Designing a minibinder against a HicB family antitoxin

The target is a type II toxin-antitoxin system HicB family antitoxin from Lactiplantibacillus.

Target sequence: MLVSYPALFYYDSSESVPFFITFPDFKNSSTQGKNVTDAMAMATDWLGINGADYLENGHMIPAPSALAVISLKQNNPYPNDLHYDSEQSFKSMVLVDLEAYLNGKTKVQKKLSQFRSR

Starting binder sequence: SKTDDILRFLYLRAKRVGVPLPPGDPVDVVRAILNSVDGFDFDKDVDSMTEEELVDLIERAAA

The two are predicted to dock like this:
């Protein structure tokens, strides 16, 4: 099942992971990206995971907004804390196949550990 | 907050890969797990680690 939603890509060069990525139709959850390509991949993964979670819990997934009706300024979820460079920030539609994420399906992930629990 | 949003997504990612997570608010659960990790710093490490690395850390700390 292919779905698409608009996302906002807030760039701040003072952060070590400079893209903060939000989906205006979904509240209270966000992801990050190191550069444009990584941010687009993280946005796809976010939408897949969150969209699949809605369906698996029997919830109606929110209707997508049109890209034209959202903006970095009007839809900034944290206007006092989320600063961004308007020249390097952007909005884009993000496409995902939710079927690829259903029933616990995930992409293969590499592991890197630099911490230990007690 | 921005950090809380990232932690909510980490909860969902960990849950999907089968990490055993206690009941409760997703942000509170993830904060408690990460607070148990020796040397982890929320202000520094959440923004400097990949979400894949953070999920792996949560999985090991929650085990």
């Amino acid at each position: 099942m292919l779905v698409s939603y608009p996302a906002l890509f807030y760039y701040d060069s003072s952060e070590s992971v400079p893209f903060f990525i939000t989906f205006p139709d979904f509240k209270n959850s966000s992801t990050q990206g190191k550069n444009v390509t990584d941010a687009m991949a993280m946005a796809t993964d976010w939408l897949g995971i969150n969209g699949a979670d809605y369906l698996e819990n029997g919830h109606m997934i929110p209707a997508p907004s049109a890209l034209a009706v959202i903006s970095l300024k009007q839809n900034n979820p944290y206007p006092n804390d989320l600063h961004y460079d308007s020249e390097q920030s952007f909005k884009s539609m993000v496409l995902v196949d939710l079927e690829a994420y259903l029933n616990g399906k995930t992409k293969v992930q590499k592991k890197l550990s630099q911490f230990r629990s007690r | 907050s921005k950090t809380d949003d990232i932690l909510r997504f980490l909860y969902l990612r960990a849950k999907r890969v089968g990490v055993p997570l206690p009941p409760g608010d997703p942000v509170d659960v993830v904060r408690a797990i990460l607070n148990s990790v020796d040397g982890f710093d929320f202000d520094k490490d959440v923004d400097s680690m990949t979400e894949e690395e953070l999920v792996d850390l949560i999985e090991r700390a929650a085990a």

The structures and the effect of every substitution are computed predictions, not measurements.

1. Problem: Should I prioritize Lys2→Gln when choosing which binders to make? Solution: No; predicted binding falls sharply. In the binder's first helix, Lys2 rests against target Phe20, Tyr78 and Leu82. Glutamine is shorter and uncharged, but this candidate cannot be placed reliably on the target, so its contacts offer no explanation. The starting design remains the template, the best design so far and the basis for the next candidate.

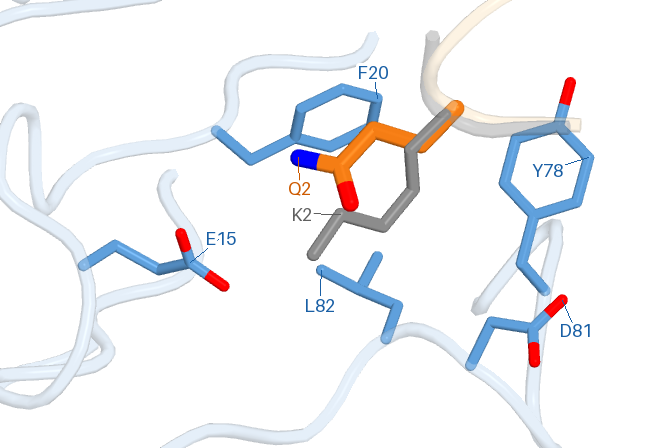
Lys2→Gln overlaid on the template's pose, with the old side chain gray, the new one orange, and target residues including Phe20, Tyr78 and Leu82 blue. In every panel, a dashed line is a polar contact in that particular model; the text goes by what most predictions agree on, which may be fewer bonds.

2. Problem: What is the effect of Glu51→Pro on binding? Solution: Neutral, as modelled. Glu51, at the start of binder helix 4, hydrogen-bonds to target Thr31 and lies against Thr31 and Met42. Proline gives up the bond and sits against target Gln32 and Met42, apparently an even trade. The template stays.

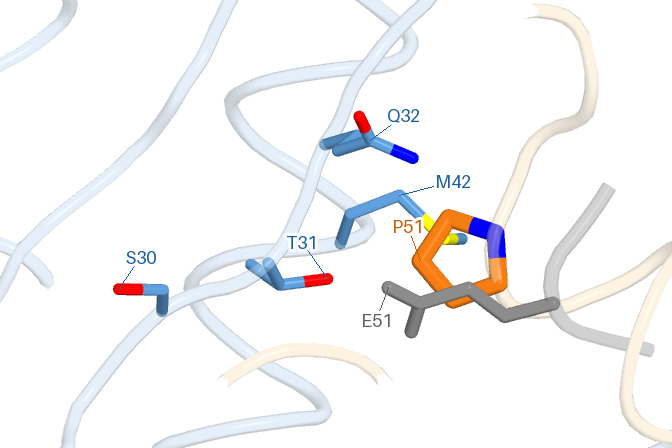
Glu51→Pro beside target Thr31, Gln32 and Met42.

3. Problem: Is Asp47→Thr likely to strengthen binding? Solution: No, it is predicted to weaken it. Asp47, in binder helix 3, makes a backbone hydrogen bond to target Ser16 but puts its negative charge near target Glu15. Threonine hydrogen-bonds to that glutamate instead. However, the binder shifts, rearranging its contacts with target Ser30 and separating its Ile6 from target Thr31. That disturbance may outweigh the local relief.

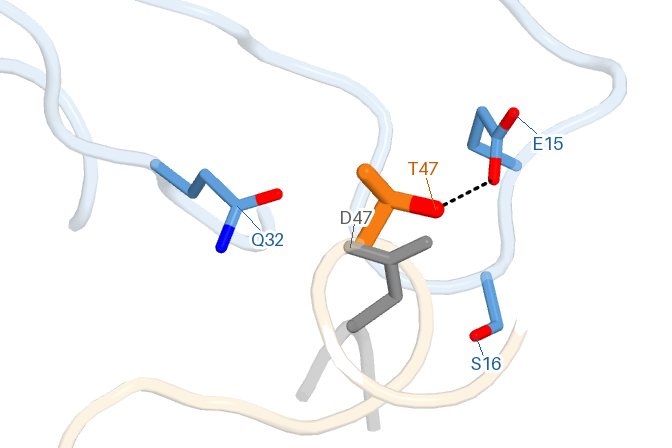
Asp47→Thr with target Glu15, Ser16 and Gln32.

4. Problem: Does Asp47→Arg deserve priority? Solution: Yes; predicted binding rises. The backbone bond to target Ser16 disappears, but a long, positive side chain now lies along target Glu15. Since threonine also removes the negative charge and fares worse, arginine's opposite charge or its reach probably matters. This candidate becomes the template.

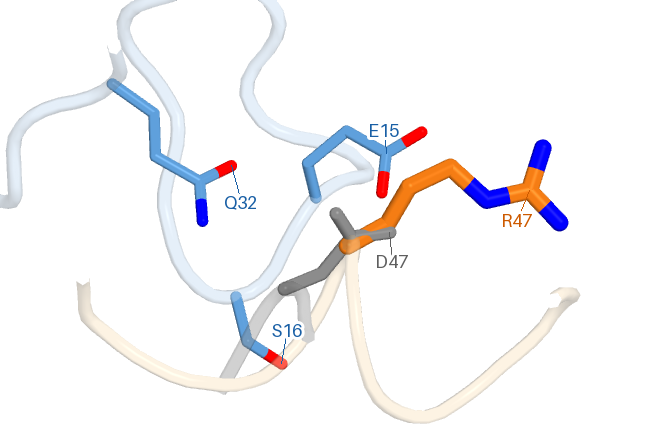
Asp47→Arg with target Glu15, Ser16 and Gln32.

5. Problem: How does Glu59→Gly affect binding? Solution: The predicted effect is neutral. Neither residue at this position in binder helix 4 keeps a lasting contact with the target, so the interface seems to have little to lose. The template keeps Glu59.

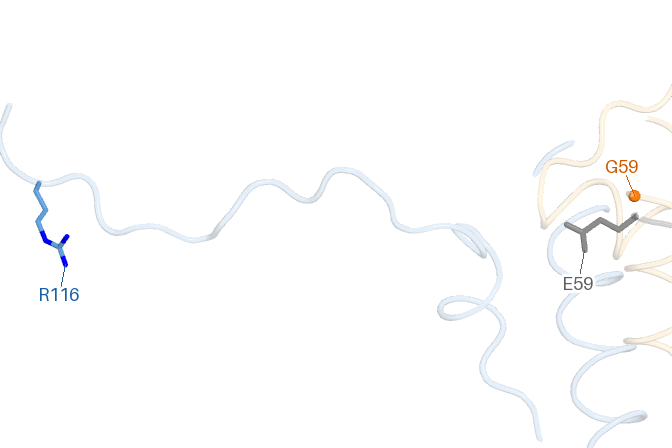
Glu59→Gly shown with target Arg116.

6. Problem: Is Arg16→Ser likely to tighten binding? Solution: No, modelled binding is far weaker. From binder helix 1, Arg16 leans on target Ile49 and hydrogen-bonds to target Thr106 and the Tyr101 backbone. Serine only grazes target Ile49 and Gly104, and binder Lys2 and Asp5 lose contacts too. A short side chain probably cannot span the distance that arginine does.

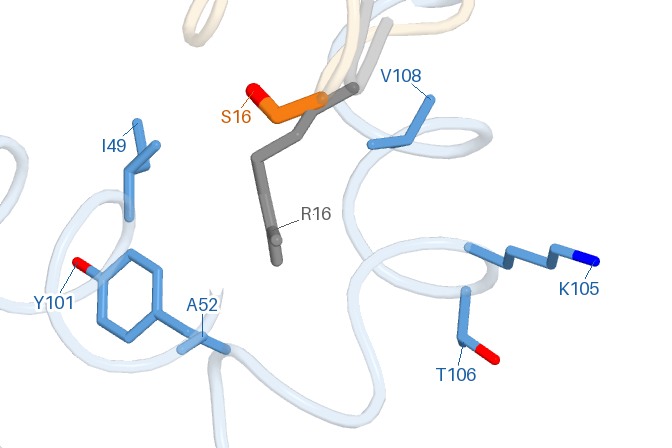
Arg16→Ser with target Ile49, Tyr101 and Thr106.

7. Problem: Should I move Glu52→Asp up the queue? Solution: There is no particular reason to; predicted binding is about the same. Glu52, in binder helix 4, just brushes target Met42, and aspartate is similarly marginal against target Met42 and Lys110. Binder Phe9 gains a contact with target Asp45, without evident benefit. The template is unchanged.

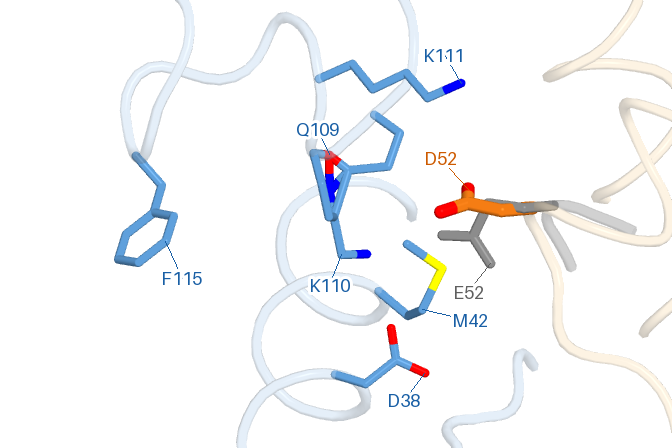
Glu52→Asp with target Asp38, Met42, Lys110 and Lys111.

8. Problem: What is the effect of Arg8→Pro + Glu51→Asp? Solution: Strongly negative, by prediction. In the template, binder Arg8 skims target Asn28, while Glu51 hydrogen-bonds to target Thr31 and the Gln32 backbone. The candidate has no dependable bound arrangement. Proline may break helix 1, and aspartate may be too short to keep those bonds, but the two effects cannot be separated.

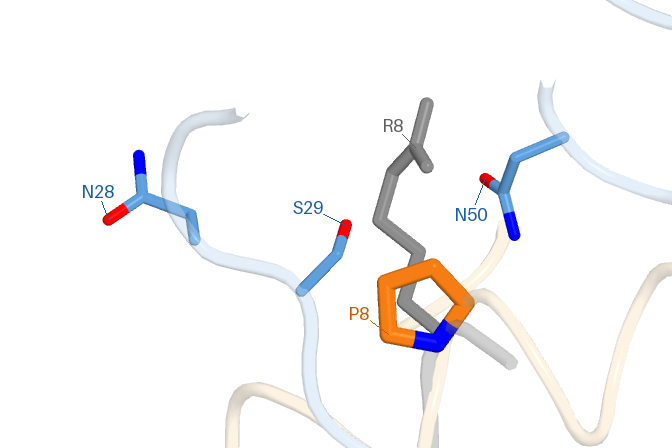
Arg8→Pro overlaid on the template's pose, with target Asn28, Ser29 and Asn50.

9. Problem: Is Arg16→Glu + Arg47→Met likely to strengthen binding? Solution: No, weaker binding is expected. Binder position 16 loses its hydrogen bonds to target Tyr101 and Thr106 and brings a negative charge near target Glu56. Binder Met47 settles against target Phe20, whereas arginine lies along Glu15. The lost bonds and charge repulsion are plausible causes, though neither substitution is tested alone.

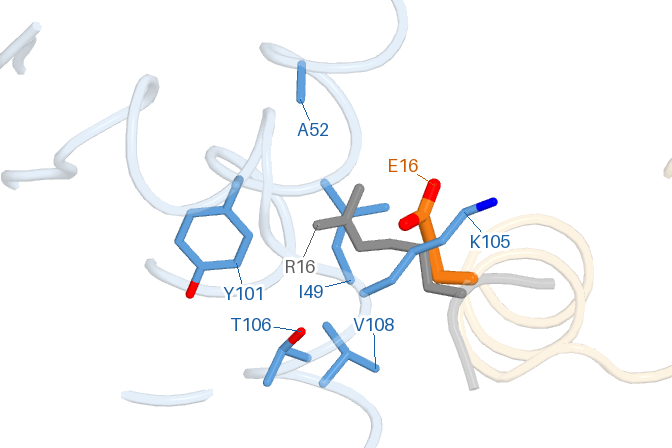
Arg16→Glu with target Ile49, Tyr101 and Thr106.

10. Problem: Should I prioritize Asp5→Glu + Arg13→Ala? Solution: No; computed binding falls. Both sit in binder helix 1. Glu5 preserves aspartate's hydrogen bonds to target Ser30 and Tyr78. Arg13 lightly touches target Met42, Asp45 and Ile49, and alanine retains only the last. Meanwhile binder Glu51 loses its bond to target Thr31 and approaches the like-charged Asp45. Removing a positive residue near these acids may hurt, but the blame cannot be assigned to one substitution.

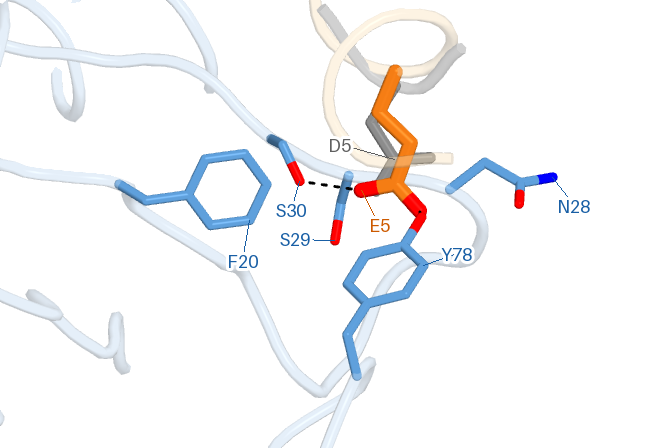
Asp5→Glu with target Asn28, Ser30 and Tyr78.

11. Problem: What does Ser1→Ile do to binding? Solution: The predicted effect is strongly negative. Ser1, just ahead of binder helix 1, makes a backbone hydrogen bond to target Tyr78. With isoleucine, the binder's placement becomes uncertain. A small polar residue can cap the start of a helix, and a bulky hydrophobic one may fail at this, although the contacts do not establish it.

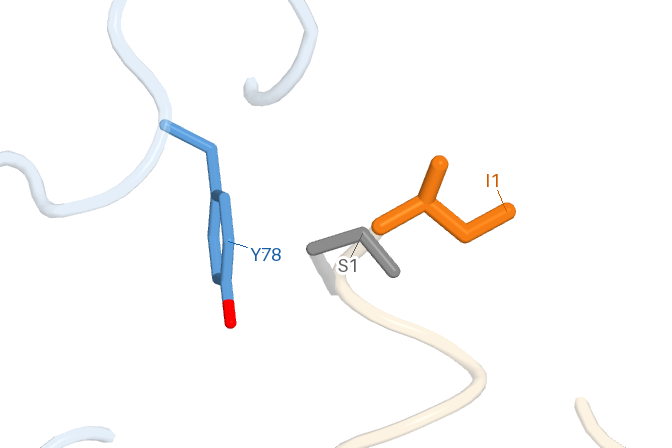
Ser1→Ile with target Tyr78.

12. Problem: Is Lys2→Leu likely to improve binding? Solution: No, it is predicted to weaken it. Leucine still meets target Phe20, Tyr78 and Leu82, but lacks the contact and hydrogen bond that lysine makes with target Asp81 in this template. Binder Asp5 also lets go of target Ser30, and binder Ile6 of target Thr31. The cost may lie in this loosening of the neighbours.

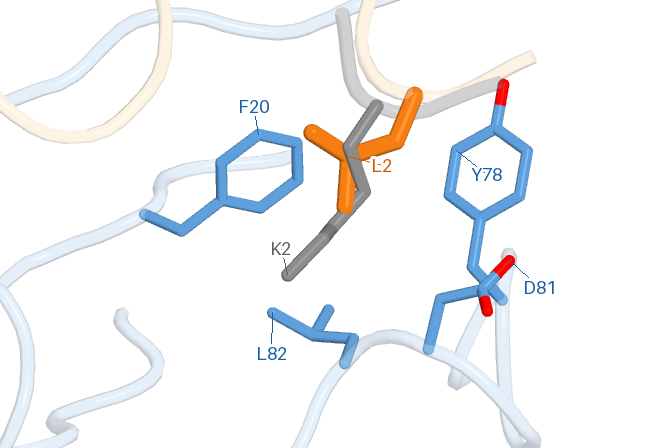
Lys2→Leu with target Phe20, Tyr78, Asp81 and Leu82.

13. Problem: Is Arg13→Gly + Val55→Glu worth prioritizing? Solution: No; modelled binding drops. Glycine gives up the light contacts of Arg13 with target Met42 and Asp45, merely grazing Ile49 and Leu112. In binder helix 4, Val55 has no regular partner, whereas glutamate forms a salt bridge with target Arg116. Binder Phe9 and Leu12 gain contacts too, so the contacts explain the drop poorly. Glycine may destabilize helix 1, but either substitution could be responsible.

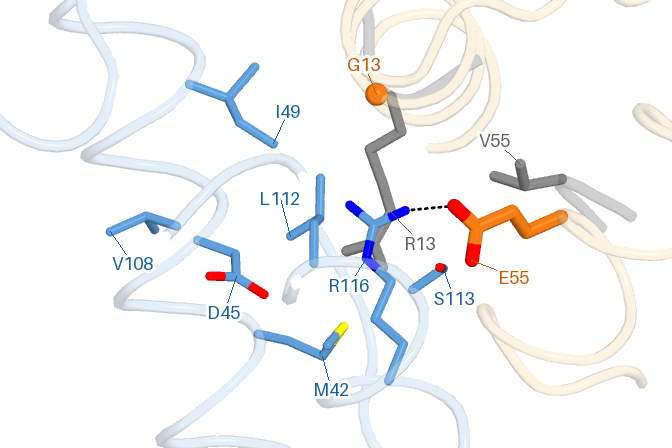
Arg13→Gly + Val55→Glu with target Asp45, Ile49, Leu112 and Arg116.

14. Problem: What is the effect of Ser1→Leu? Solution: Strongly negative, as computed. The template's backbone bond to target Tyr78 cannot be confirmed, because no trustworthy arrangement emerges. Leucine and isoleucine branch differently yet fare alike, suggesting that hydrophobic bulk, or the loss of serine's hydroxyl, is the trouble.

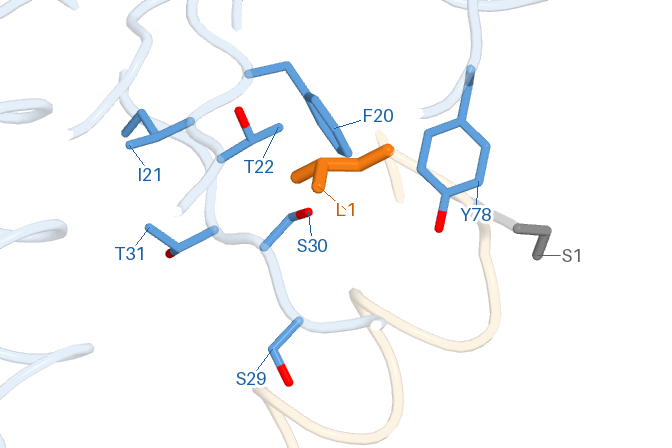
Ser1→Leu overlaid on the template's pose, with target Phe20, Ser30 and Tyr78.

15. Problem: Is Val55→Ile likely to strengthen binding? Solution: No, the prediction is neutral. Neither side chain holds a steady contact with the target. Elsewhere, binder Arg8 gains a hydrogen bond to the target Asn28 backbone and binder Arg13 settles on target Ile49, to no clear advantage. The template keeps valine.

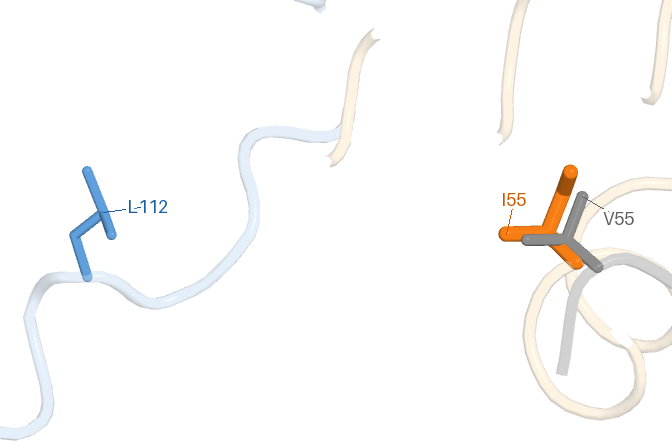
Val55→Ile shown with target Leu112.

16. Problem: Should I prioritize Glu51→Pro on the current template? Solution: Yes; predicted binding rises. Proline surrenders hydrogen bonds to target Thr31 and Gln32 while staying against Gln32 and Met42. Binder Arg47 gains a bond to the target Val17 backbone, and binder Arg13 rests on target Ile49. Proline's rigid ring often suits the start of a helix, but the same substitution is neutral in candidate 2, so its benefit appears to depend on Arg47. The new template carries both Arg47 and Pro51.

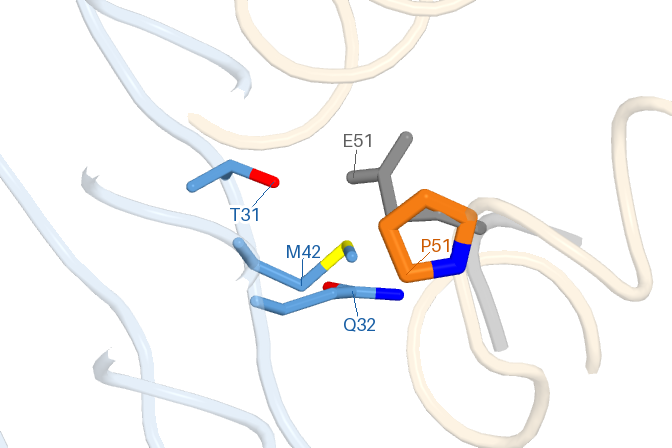
Glu51→Pro with target Thr31, Gln32 and Met42.

17. Problem: What is the effect of Asp5→Asn? Solution: Negative, by prediction. Binder Asp5 nestles among target Asn28, Ser30 and Tyr78, hydrogen-bonding to the last two. Asparagine keeps the Asn28 contact and the Tyr78 bond but loses Ser30, and binder Ser1 and Lys2 shed contacts as well. Because the two side chains are similar in size, the carboxylate probably helps organize this end of the interface.

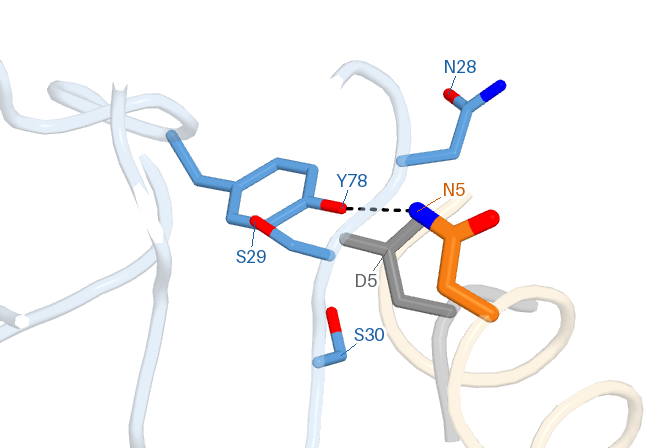
Asp5→Asn with target Asn28, Ser30 and Tyr78.

18. Problem: Is Lys2→Pro likely to tighten binding? Solution: No, it is expected to be neutral. Proline stays against target Phe20 and Tyr78 while losing Asp81 and Leu82, and binder Phe9 gains a contact with target Asp45. Lysine's bond to Asp81 thus seems dispensable here, perhaps because proline compensates by fitting the first turn of the helix. The template retains lysine.

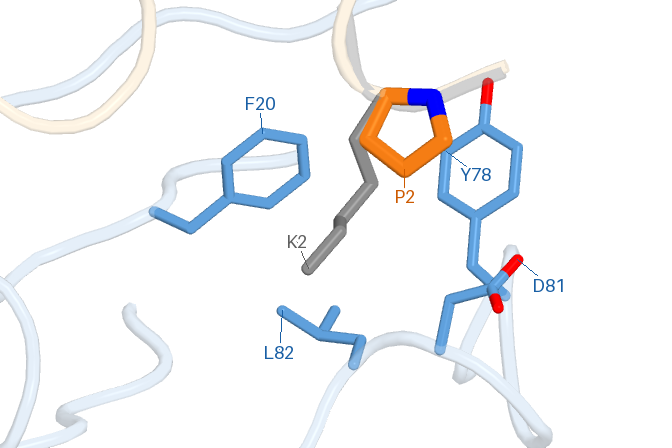
Lys2→Pro with target Phe20, Tyr78, Asp81 and Leu82.

19. Problem: Should I prioritize Glu52→Asp + Val55→Leu? Solution: Yes; predicted binding rises greatly. Binder Leu55 reaches target Val108, which valine does not, and binder Val17 joins this hydrophobic contact. Binder Asp52 trades a glancing touch of target Met42 for contact with Lys111, despite lying near the like-charged Asp38. Binder Arg47 loses its contacts with target Glu15 and Val17. Glu52→Asp alone is neutral on an earlier template, which hints at a role for leucine, but the pair may act together. Both are carried forward.

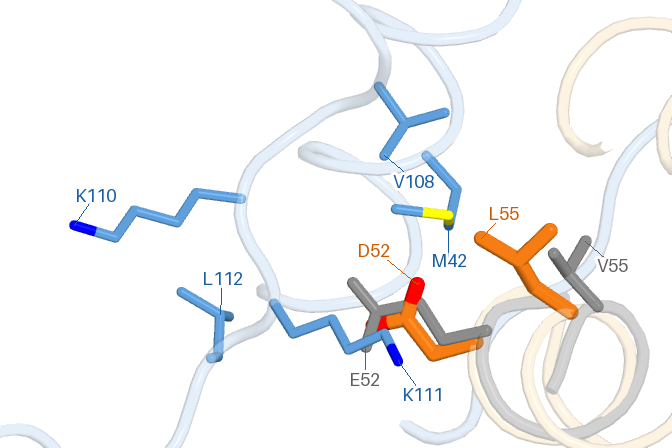
Glu52→Asp + Val55→Leu with target Met42, Val108 and Lys111.

The best design overall is candidate 19, which carries Asp47→Arg + Glu51→Pro + Glu52→Asp + Val55→Leu. Its interface is confidently modelled, and its predicted binding is far better than that of the starting design.

Final binder sequence: SKTDDILRFLYLRAKRVGVPLPPGDPVDVVRAILNSVDGFDFDKDVRSMTPDELLDLIERAAA

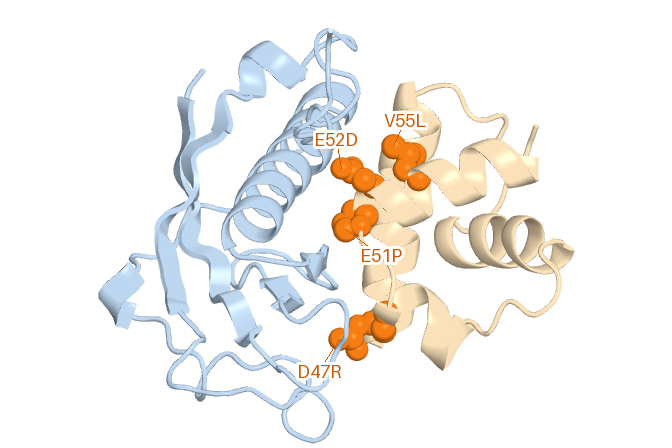
The whole final complex, with the target pale blue, the binder pale orange and the side chains that differ from the start as orange spheres.

What does this target want from a binder? Along binder helix 1, the predictions favor a small polar Ser1 at the entrance, an Asp5 that bonds to target Ser30 and Tyr78, and a long, positive Arg16 that reaches the target backbone at Tyr101, Thr106 and Lys107. Position 2 should cover target Phe20 and Tyr78, with lysine or proline preferred over glutamine or leucine. Binder Ile6, Phe9 and Leu12 supply hydrophobic contacts with target Phe20, Trp46 and Ile49, although no alternatives are tested. Arg13, which ends up in a salt bridge with target Asp45, seems worth keeping, on the evidence of paired substitutions only.

In binder helices 3 and 4, the predictions favor Arg47 together with Pro51. In the final model, the arginine meets target Phe20 and Gln32, and the proline meets target Gln32 and Met42. Asp52 and Leu55 are favored as a pair, offering an acid to target Lys111 and a hydrophobic side chain to target Val108. Binder position 59 appears to matter little.

The predictions argue against bulky hydrophobic residues at binder position 1, asparagine at 5, serine at 16 and threonine at 47. Less certainly, because they appear only in pairs, they also discourage an acid at 16 and proline or glycine in the middle of helix 1.